# Shaping a minibinder against a TNFR-Cys domain protein

A methionine stands out from a strand of the target, with a leucine on one side and a polar loop on the other. The target is a TNFR-Cys domain-containing protein from the fish group Percomorphaceae, and the binder is an 81-residue, three-helix miniprotein. All structures and outcomes here are computed predictions, untested by experiment.

Target sequence: MMKPLYLAILLGVVGALANKGSRCLSGKFTSGGECCKQCQPGEGVIKECGVTQTVCAPCVDSETFSENFSHTERCQRCTQCTGLMRMETPCTDANDAICACNYGYYLNSLTQRCEHCTRCPEGHGMLMSCEMERDTVCEECTMDTYSDQESSREPCMPCSTCEESATVQECSPVSDTVCEGVYLMMHLFTES

Starting binder: MEKTEEEKELEKRYIEKLRKPNEEIKNKYPLKMSDEELEREKERFNERADRMHDKGNMELEVKYAGLADAIDEVLYEREQQ

Predicted starting complex, target first:
């Protein structure tokens, strides 16, 4: 009958907890009453605490990691940043990799996918840039501004003014001002 | 030549109308952005405001400066937490 042995084991466990409870960070004891060792970040458990102490081994830098002080956590495989994702934070033995969408993409929180940053068409410019979790915000070019290219990064640019010459073509949302000085020089070269 | 009081008052009202969208952007977009992202956006808005200033486009200068100020308010509030 295991009652005497079970009682002795139970009393041993209770006594160990009472003696080491305030200092036993793992909250678990070996059969012999010793506080279970915790593996530090960068190491993982290869043998769990029980009759004998926890056995830790180093994780493999850039391949496996363990982030926590733990008597149970094993080295885990690094997250692989694949497809449209790049490694923003590299995996080390003590931390996992953090992936982000490749440049030119953002993470759409509704779909959980990297999607292409919107390019503002001609006549529109970037109001707010494309960021990690937010698409480009475009605005229509108004009030003497223009954008003559499709871009996710170019804002509406201020129209040029013709200081010493006549305006040949007025600024529009899709095209900058054209000044006569440039036109006159072209004519002088071609009609010589 | 200095502006009249009427011209200053009209300008003030116009500027206030331009700032109204900044409050909507302030509450909607910065909640999803890191402090570093907000600092970069602030710098971009200030640069746009400076370009509009150099061209005498006061309406857009006030708009972009107001957006930069709204970002500063968000950064300040985060710092108090």
């Amino acid at each position: 009958m295991m009652k005497p042995l079970y009682l002795a084991i139970l009393l041993g466990v209770v006594g160990a907890l009472a003696n080491k409870g305030s200092r036993c960070l793992s909250g678990k004891f070996t059969s012999g009453g010793e506080c279970c060792k915790q593996c530090q970040p960068g190491e993982g458990v290869i043998k769990e605490c029980g009759v004998t102490q926890t056995v830790c081994a180093p994780c493999v830098d850039s391949e496996t990691f363990s982030e926590n002080f733990s008597h149970t956590e094993r080295c885990q495989r690094c997250t692989q940043c694949t497809g449209l994702m790049r490694m923003e934070t590299p995996c080390t033995d003590a931390n996992d990799a953090i992936c982000a969408c490749n440049y030119g993409y953002y993470l759409n929180s509704l779909t959980q996918r990297c999607e292409h940053c919107t390019r503002c068409p001609e006549g529109h410019g970037m109001l707010m840039s494309c960021e990690m979790e937010r698409d480009t915000v475009c605005e229509e070019c108004t009030m003497d501004t223009y954008s003559d290219q499709e871009s996710s990064r170019e804002p509406c640019m201020p129209c040029s003014t013709c200081e010493e010459s006549a305006t040949v073509q007025e600024c529009s949302p899709v095209s900058d001002t054209v000044c006569e000085g440039v036109y006159l020089m072209m004519h002088l070269f071609t009609e010589s | 030549m200095e502006k009249t009081e009427e011209e200053k008052e009209l300008e003030k009202r116009y500027i206030e109308k331009l700032r109204k969208p900044n409050e909507e952007i302030k509450n909607k977009y910065p909640l999803k952005m890191s402090d570093e992202e907000l600092e970069r956006e602030k710098e971009r808005f200030n640069e746009r405001a400076d370009r509009m200033h150099d061209k005498g486009n006061m309406e857009l200068e006030v708009k972009y400066a107001g957006l930069a100020d709204a970002i500063d308010e968000v950064l300040y509030e985060r710092e108090q937490q």

That methionine is Met128, initially covered by the binder's Tyr29 and Met33. The binder's second helix runs from the target loop bearing Ser129, Glu131 and Arg134, past Leu127, to Pro155 and Pro158, while its third helix meets target Glu139 and Met143. Each design is made from, and compared with, the best so far, called the parent.

## 1. R48Y and N57Y

With R48Y and N57Y, the design is predicted to bind worse. In the parent, Arg48 on helix 2 hydrogen-bonds to the backbone of target Met126 and Leu127, and loop residue Asn57 to that of target Met143. The variant has no reliable placement. Bulky rings may be unable to reproduce these bonds, but neither edit can be blamed alone.

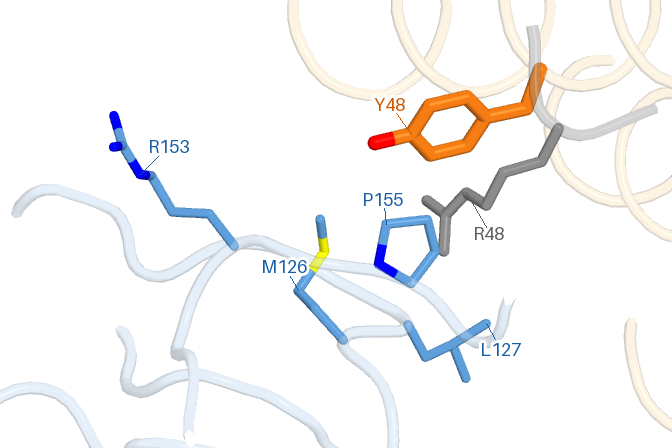
R48Y near target Met126, Leu127 and Pro155, with the old side chain gray, the new one orange and target residues blue. Dashes in these pictures mark polar contacts in a single prediction; the text counts only contacts that most of the models share.

## 2. Y29L and R44A

Y29L and R44A leave predicted affinity about level, so the parent stays. On helix 1, Leu29 keeps the tyrosine's contact with target Met128 but loses Val137. On helix 2, Ala44 gives up arginine's hydrogen bond to target Ser129 and salt bridge to Glu131. The binder also shifts, which may offset these losses.

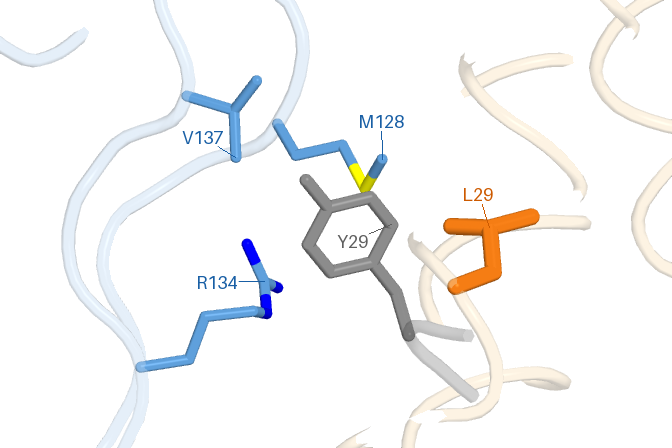
Y29L beside target Met128, Arg134 and Val137.

## 3. Y29R

Y29R comes out far behind in the prediction. The parent's Tyr29 rests against target Met128 and Val137, whereas the arginine variant finds no dependable binding arrangement. A positive charge probably suits this nonpolar patch poorly, especially with target Arg134 nearby.

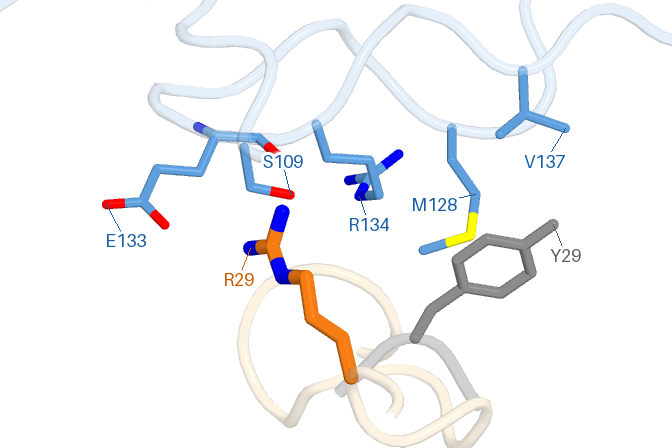
Y29R laid onto the parent's pose, near target Met128, Arg134 and Val137.

## 4. Y29F and L31E

The design with Y29F and L31E is superior by the score and becomes the parent. Phe29 retains contact with target Met128 and Val137, while position 31, also on helix 1, has no lasting contact before or after. The pose shifts, bringing binder Leu18 against target Met143 and costing Arg48 its bond to target Met126. A ring without a hydroxyl may suit the nonpolar patch, although the two edits are not separated.

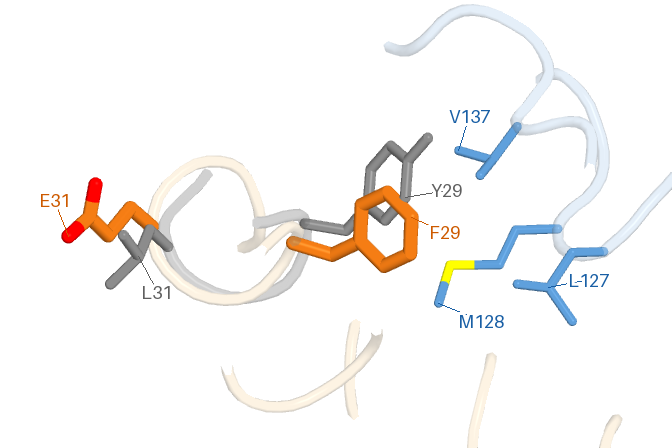
Y29F and L31E near target Leu127, Met128 and Val137, with the old binder laid onto the new pose.

## 5. P30M

Predicted affinity increases with P30M, which is carried forward. Neither proline nor methionine at this helix 1 position steadily touches the target. Elsewhere, binder Ile25 gains contact with target Leu127, and Arg40 a salt bridge to target Glu131. The benefit is plausibly indirect: proline lacks a backbone amide hydrogen, so replacing it may let the helix settle more regularly.

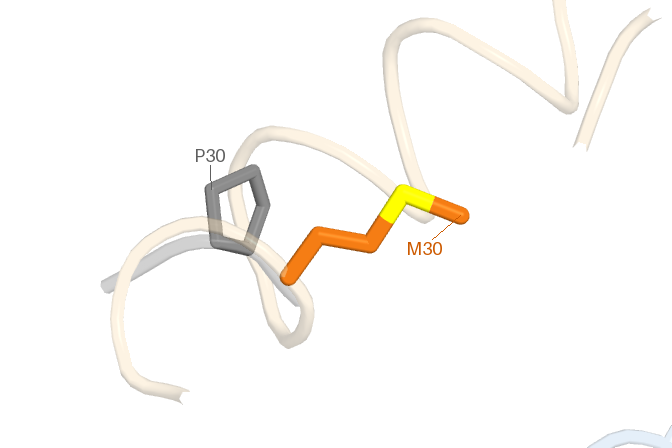
P30M, with no target residue close enough to be drawn.

## 6. F29I and R40K

F29I with R40K scores much like the parent and is not kept. Ile29 covers target Met128 and Val137 as phenylalanine does, suggesting that a ring is optional. Lys40 on helix 2 loses the salt bridge to target Glu131, perhaps balanced by new contacts from binder Met30 to target Met128 and from Met33 to target Arg134.

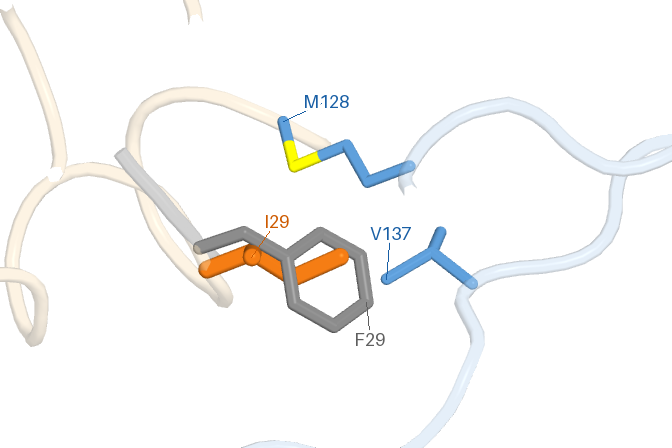
F29I beside target Met128 and Val137.

## 7. Y14H, M33D and L67Y

Together, Y14H, M33D and L67Y make no clear difference to the prediction, and the parent stands. In the binder's loop, Asp33 trades methionine's contact with target Met128 for a salt bridge to Arg134. Tyr67 on helix 3 lies against target Leu127, which leucine only grazes, and position 14 remains out of contact. Binder Glu37 also nears target Glu131, where repulsion may cancel any gain.

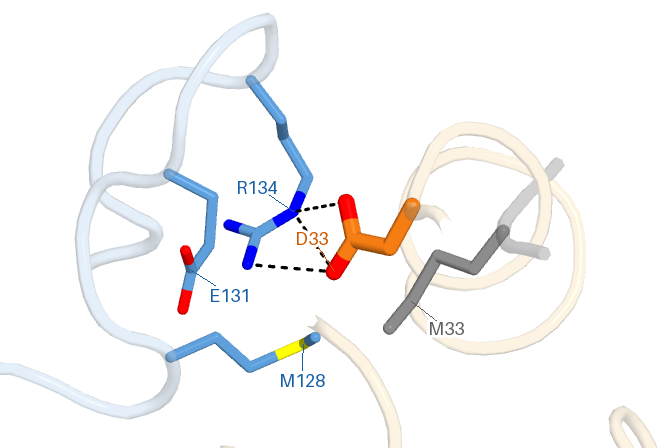
M33D near target Met128, Glu131 and Arg134.

## 8. E37A, E41L and F45N

The combination of E37A, E41L and F45N is expected to hurt severely. On the parent's helix 2, Glu37 and Glu41 pair with target Arg134, and Phe45 covers target Leu127 and Met128. No trustworthy complex emerges for the variant. It removes charge pairing and nonpolar cover at once, and either loss could be responsible.

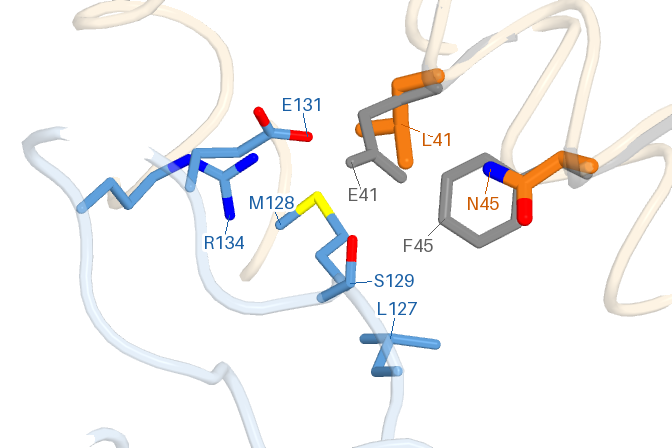
E41L and F45N laid onto the parent's pose, near target Leu127, Met128 and Arg134.

## 9. E41Y

With E41Y alone, predicted affinity decreases sharply. Binder Glu41 lies against target Met128 and forms a salt bridge with Arg134, despite the like charge of nearby Glu131. The tyrosine variant cannot be placed with confidence, perhaps because the charge is gone, the ring is too large, or both.

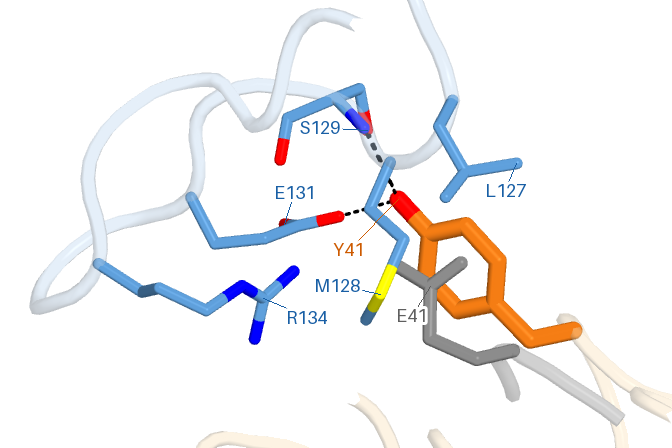
E41Y among target Met128, Ser129, Glu131 and Arg134.

## 10. M52A, L60G and G66L

The design carrying M52A, L60G and G66L is far inferior by the score. On helix 3, Gly60 loses leucine's contacts with target Thr145 and Pro158. Position 52 on helix 2 only brushes target Pro158 either way, and position 66 makes no steady contact. Leu66 might crowd the binder's own fold, but the contacts do not single out a cause.

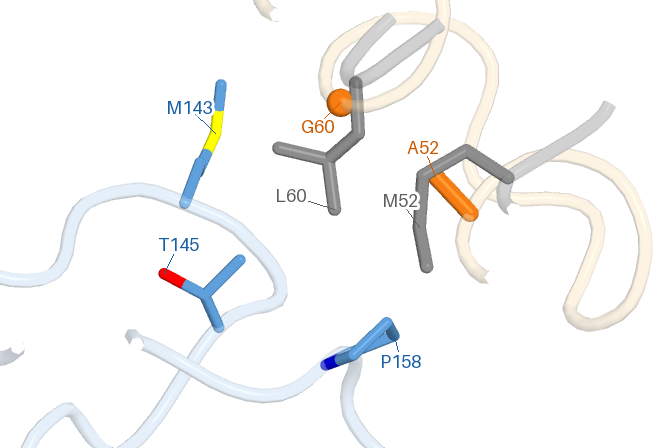
L60G and M52A near target Met143, Thr145 and Pro158.

## 11. R48L

R48L is predicted to bind much worse. Binder Arg48 donates a hydrogen bond to the backbone of target Leu127; leucine's side chain cannot, and merely skims Pro155. Binder Phe29 also leaves target Met128, and Arg44 releases target Ser129 and Glu131. The backbone bond therefore seems to help hold the wider interface in register.

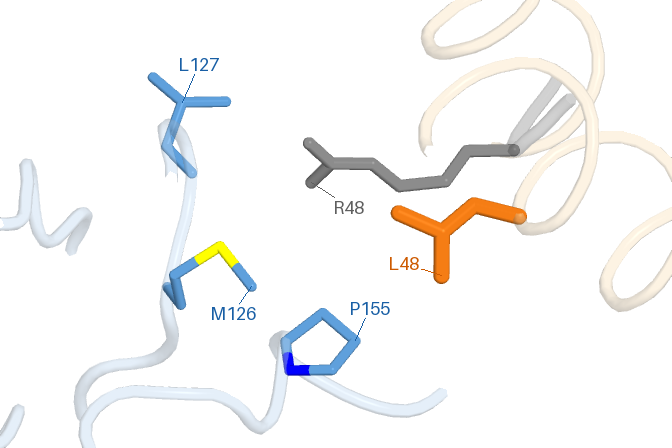
R48L beside target Met126, Leu127 and Pro155.

## 12. L18Q, R44Q and L60G

L18Q, R44Q and L60G come out ahead in the prediction, and all three enter the parent. Gln44 keeps the hydrogen bond to target Ser129 but drops the salt bridge to Glu131. Gln18 on helix 1 loosens contact with target Met143, and Gly60 leaves target Thr145 and Pro158, only grazing Met143. Binder Met33 and Glu37 gain contact with target Arg134 and Glu131, respectively.

These contacts do not readily explain the gain. Since L60G also occurs in design 10, it is evidently tolerable in at least one setting.

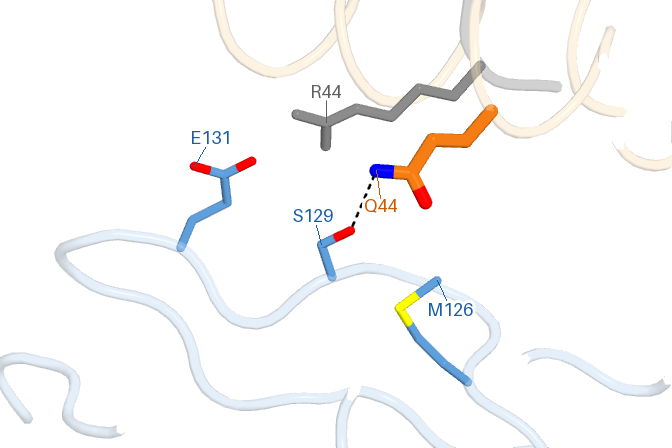
R44Q near target Met126, Ser129 and Glu131.

## 13. Q44L

Q44L is about even with the parent by the score and is set aside. Leu44 exchanges the hydrogen bond to target Ser129 for glancing contact with Met126 and Ser129, and binder Glu41 loses its salt bridge to target Arg134. Neither interaction appears indispensable here.

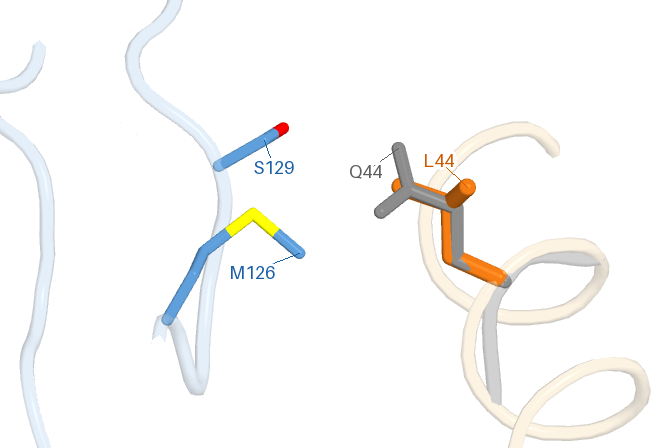
Q44L beside target Met126 and Ser129.

## 14. F45M, R51M and N57K

Predicted binding holds steady with F45M, R51M and N57K, and none is retained. On helix 2, Met45 keeps target Leu127 and adds Met128, while Met51 rests on target Met157 and Pro158 as arginine does. Lys57 replaces hydrogen bonds to the backbone of target Met143 and Asp144 with a salt bridge to Asp144 and bonds to Thr161 and the Cys159 backbone. Losses elsewhere may offset this, since binder Phe29 leaves target Met128 and Glu41 no longer pairs with target Arg134.

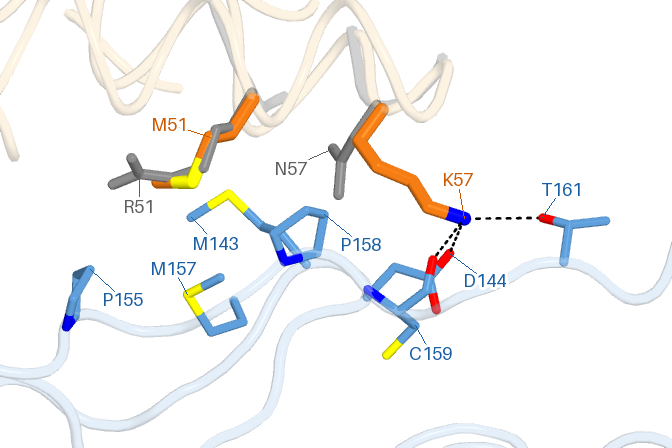
N57K and R51M near target Asp144, Met157, Pro158, Cys159 and Thr161.

## 15. R48K

R48K is essentially neutral in the prediction, so the parent keeps arginine. Lys48 loses contact with target Pro155 but preserves hydrogen bonding to the backbone of Met126 and Leu127. Set beside leucine, this suggests that the position needs a long, positively charged donor.

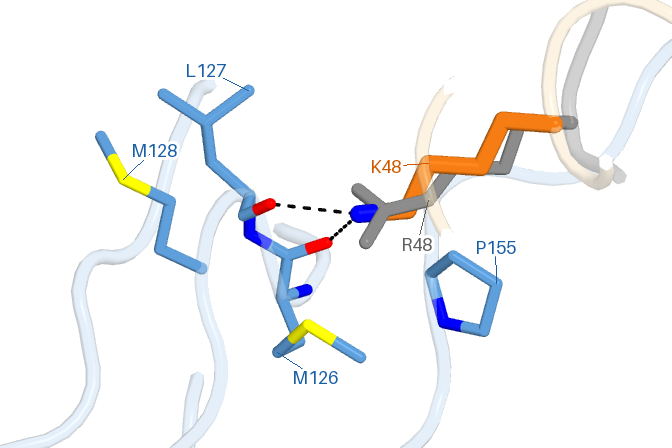
R48K beside target Met126, Leu127 and Pro155.

## 16. E41K and R48K

Pairing E41K with R48K greatly decreases predicted affinity. The parent's Glu41 hydrogen-bonds to target Ser129 and pairs with Arg134, while Arg48 grips the target backbone; the variant has no credible docking. Because R48K alone is neutral, E41K is the likely cause, perhaps through repulsion from Arg134 and loss of a hydrogen-bond acceptor.

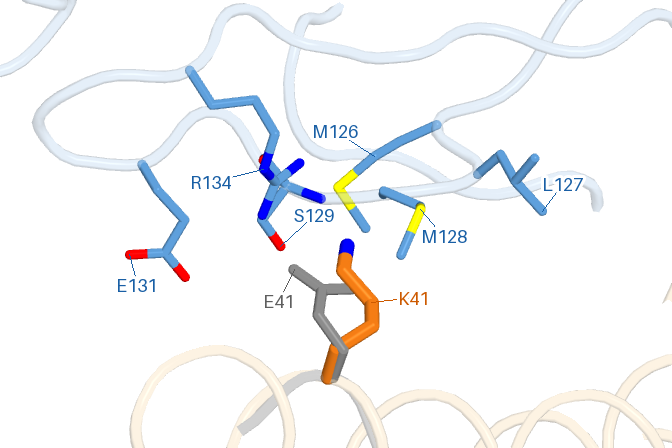
E41K laid onto the parent's pose, near target Ser129, Glu131 and Arg134.

## 17. M33Q and K55Y

M33Q and K55Y together are expected neither to help nor to hurt, and are not adopted. Gln33 hydrogen-bonds to target Arg134, where methionine lies against Met128 and Arg134. Tyr55 on helix 2 keeps contact with target Pro158 and touches Ser160 without lysine's hydrogen bond. Both positions seem to accept different kinds of contact.

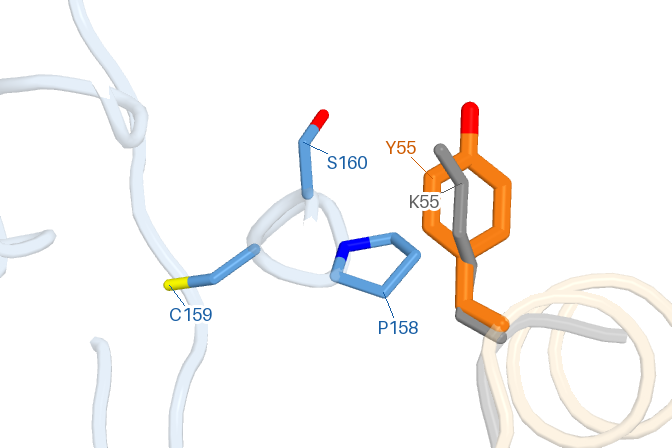
K55Y near target Pro158, Cys159 and Ser160.

## What the target wants

The best overall is design 12, which carries L18Q, Y29F, P30M, L31E, R44Q and L60G. It is predicted to bind far better than the start, with a confidently modelled interface.

Final binder: MEKTEEEKELEKRYIEKQRKPNEEIKNKFMEKMSDEELEREKEQFNERADRMHDKGNMEGEVKYAGLADAIDEVLYEREQQ

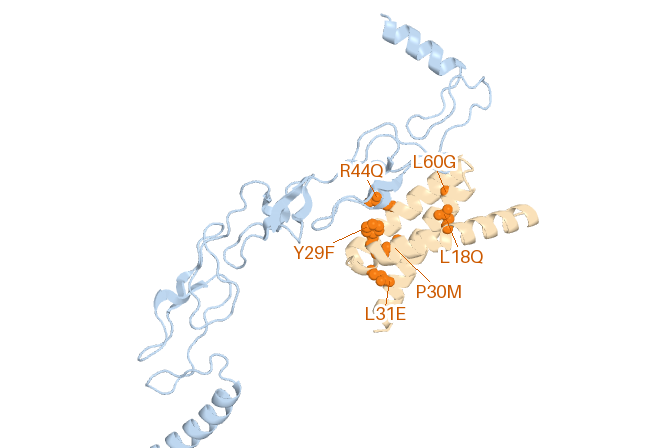
The whole final complex, with the target pale blue, the binder pale orange and side chains that differ from the start as orange spheres.

The predictions favor a binder built around positions 29, 41 and 48. Position 29 needs a hydrophobic side chain, such as phenylalanine, over target Met128 and Val137. Position 41 does best as glutamate, facing target Ser129 and Arg134. Position 48 needs arginine or lysine to reach the backbone of target Met126 and Leu127. Nonpolar cover of target Leu127 from position 45 also appears useful, though it is never tested alone, and methionine is favored over proline at position 30.

Binder positions 33, 40, 44, 51 and 55 appear more forgiving, and extra contacts do not reliably raise predicted affinity. The choices to avoid are arginine at 29, tyrosine or lysine at 41, and a side chain at 48 that cannot bond to the target's backbone.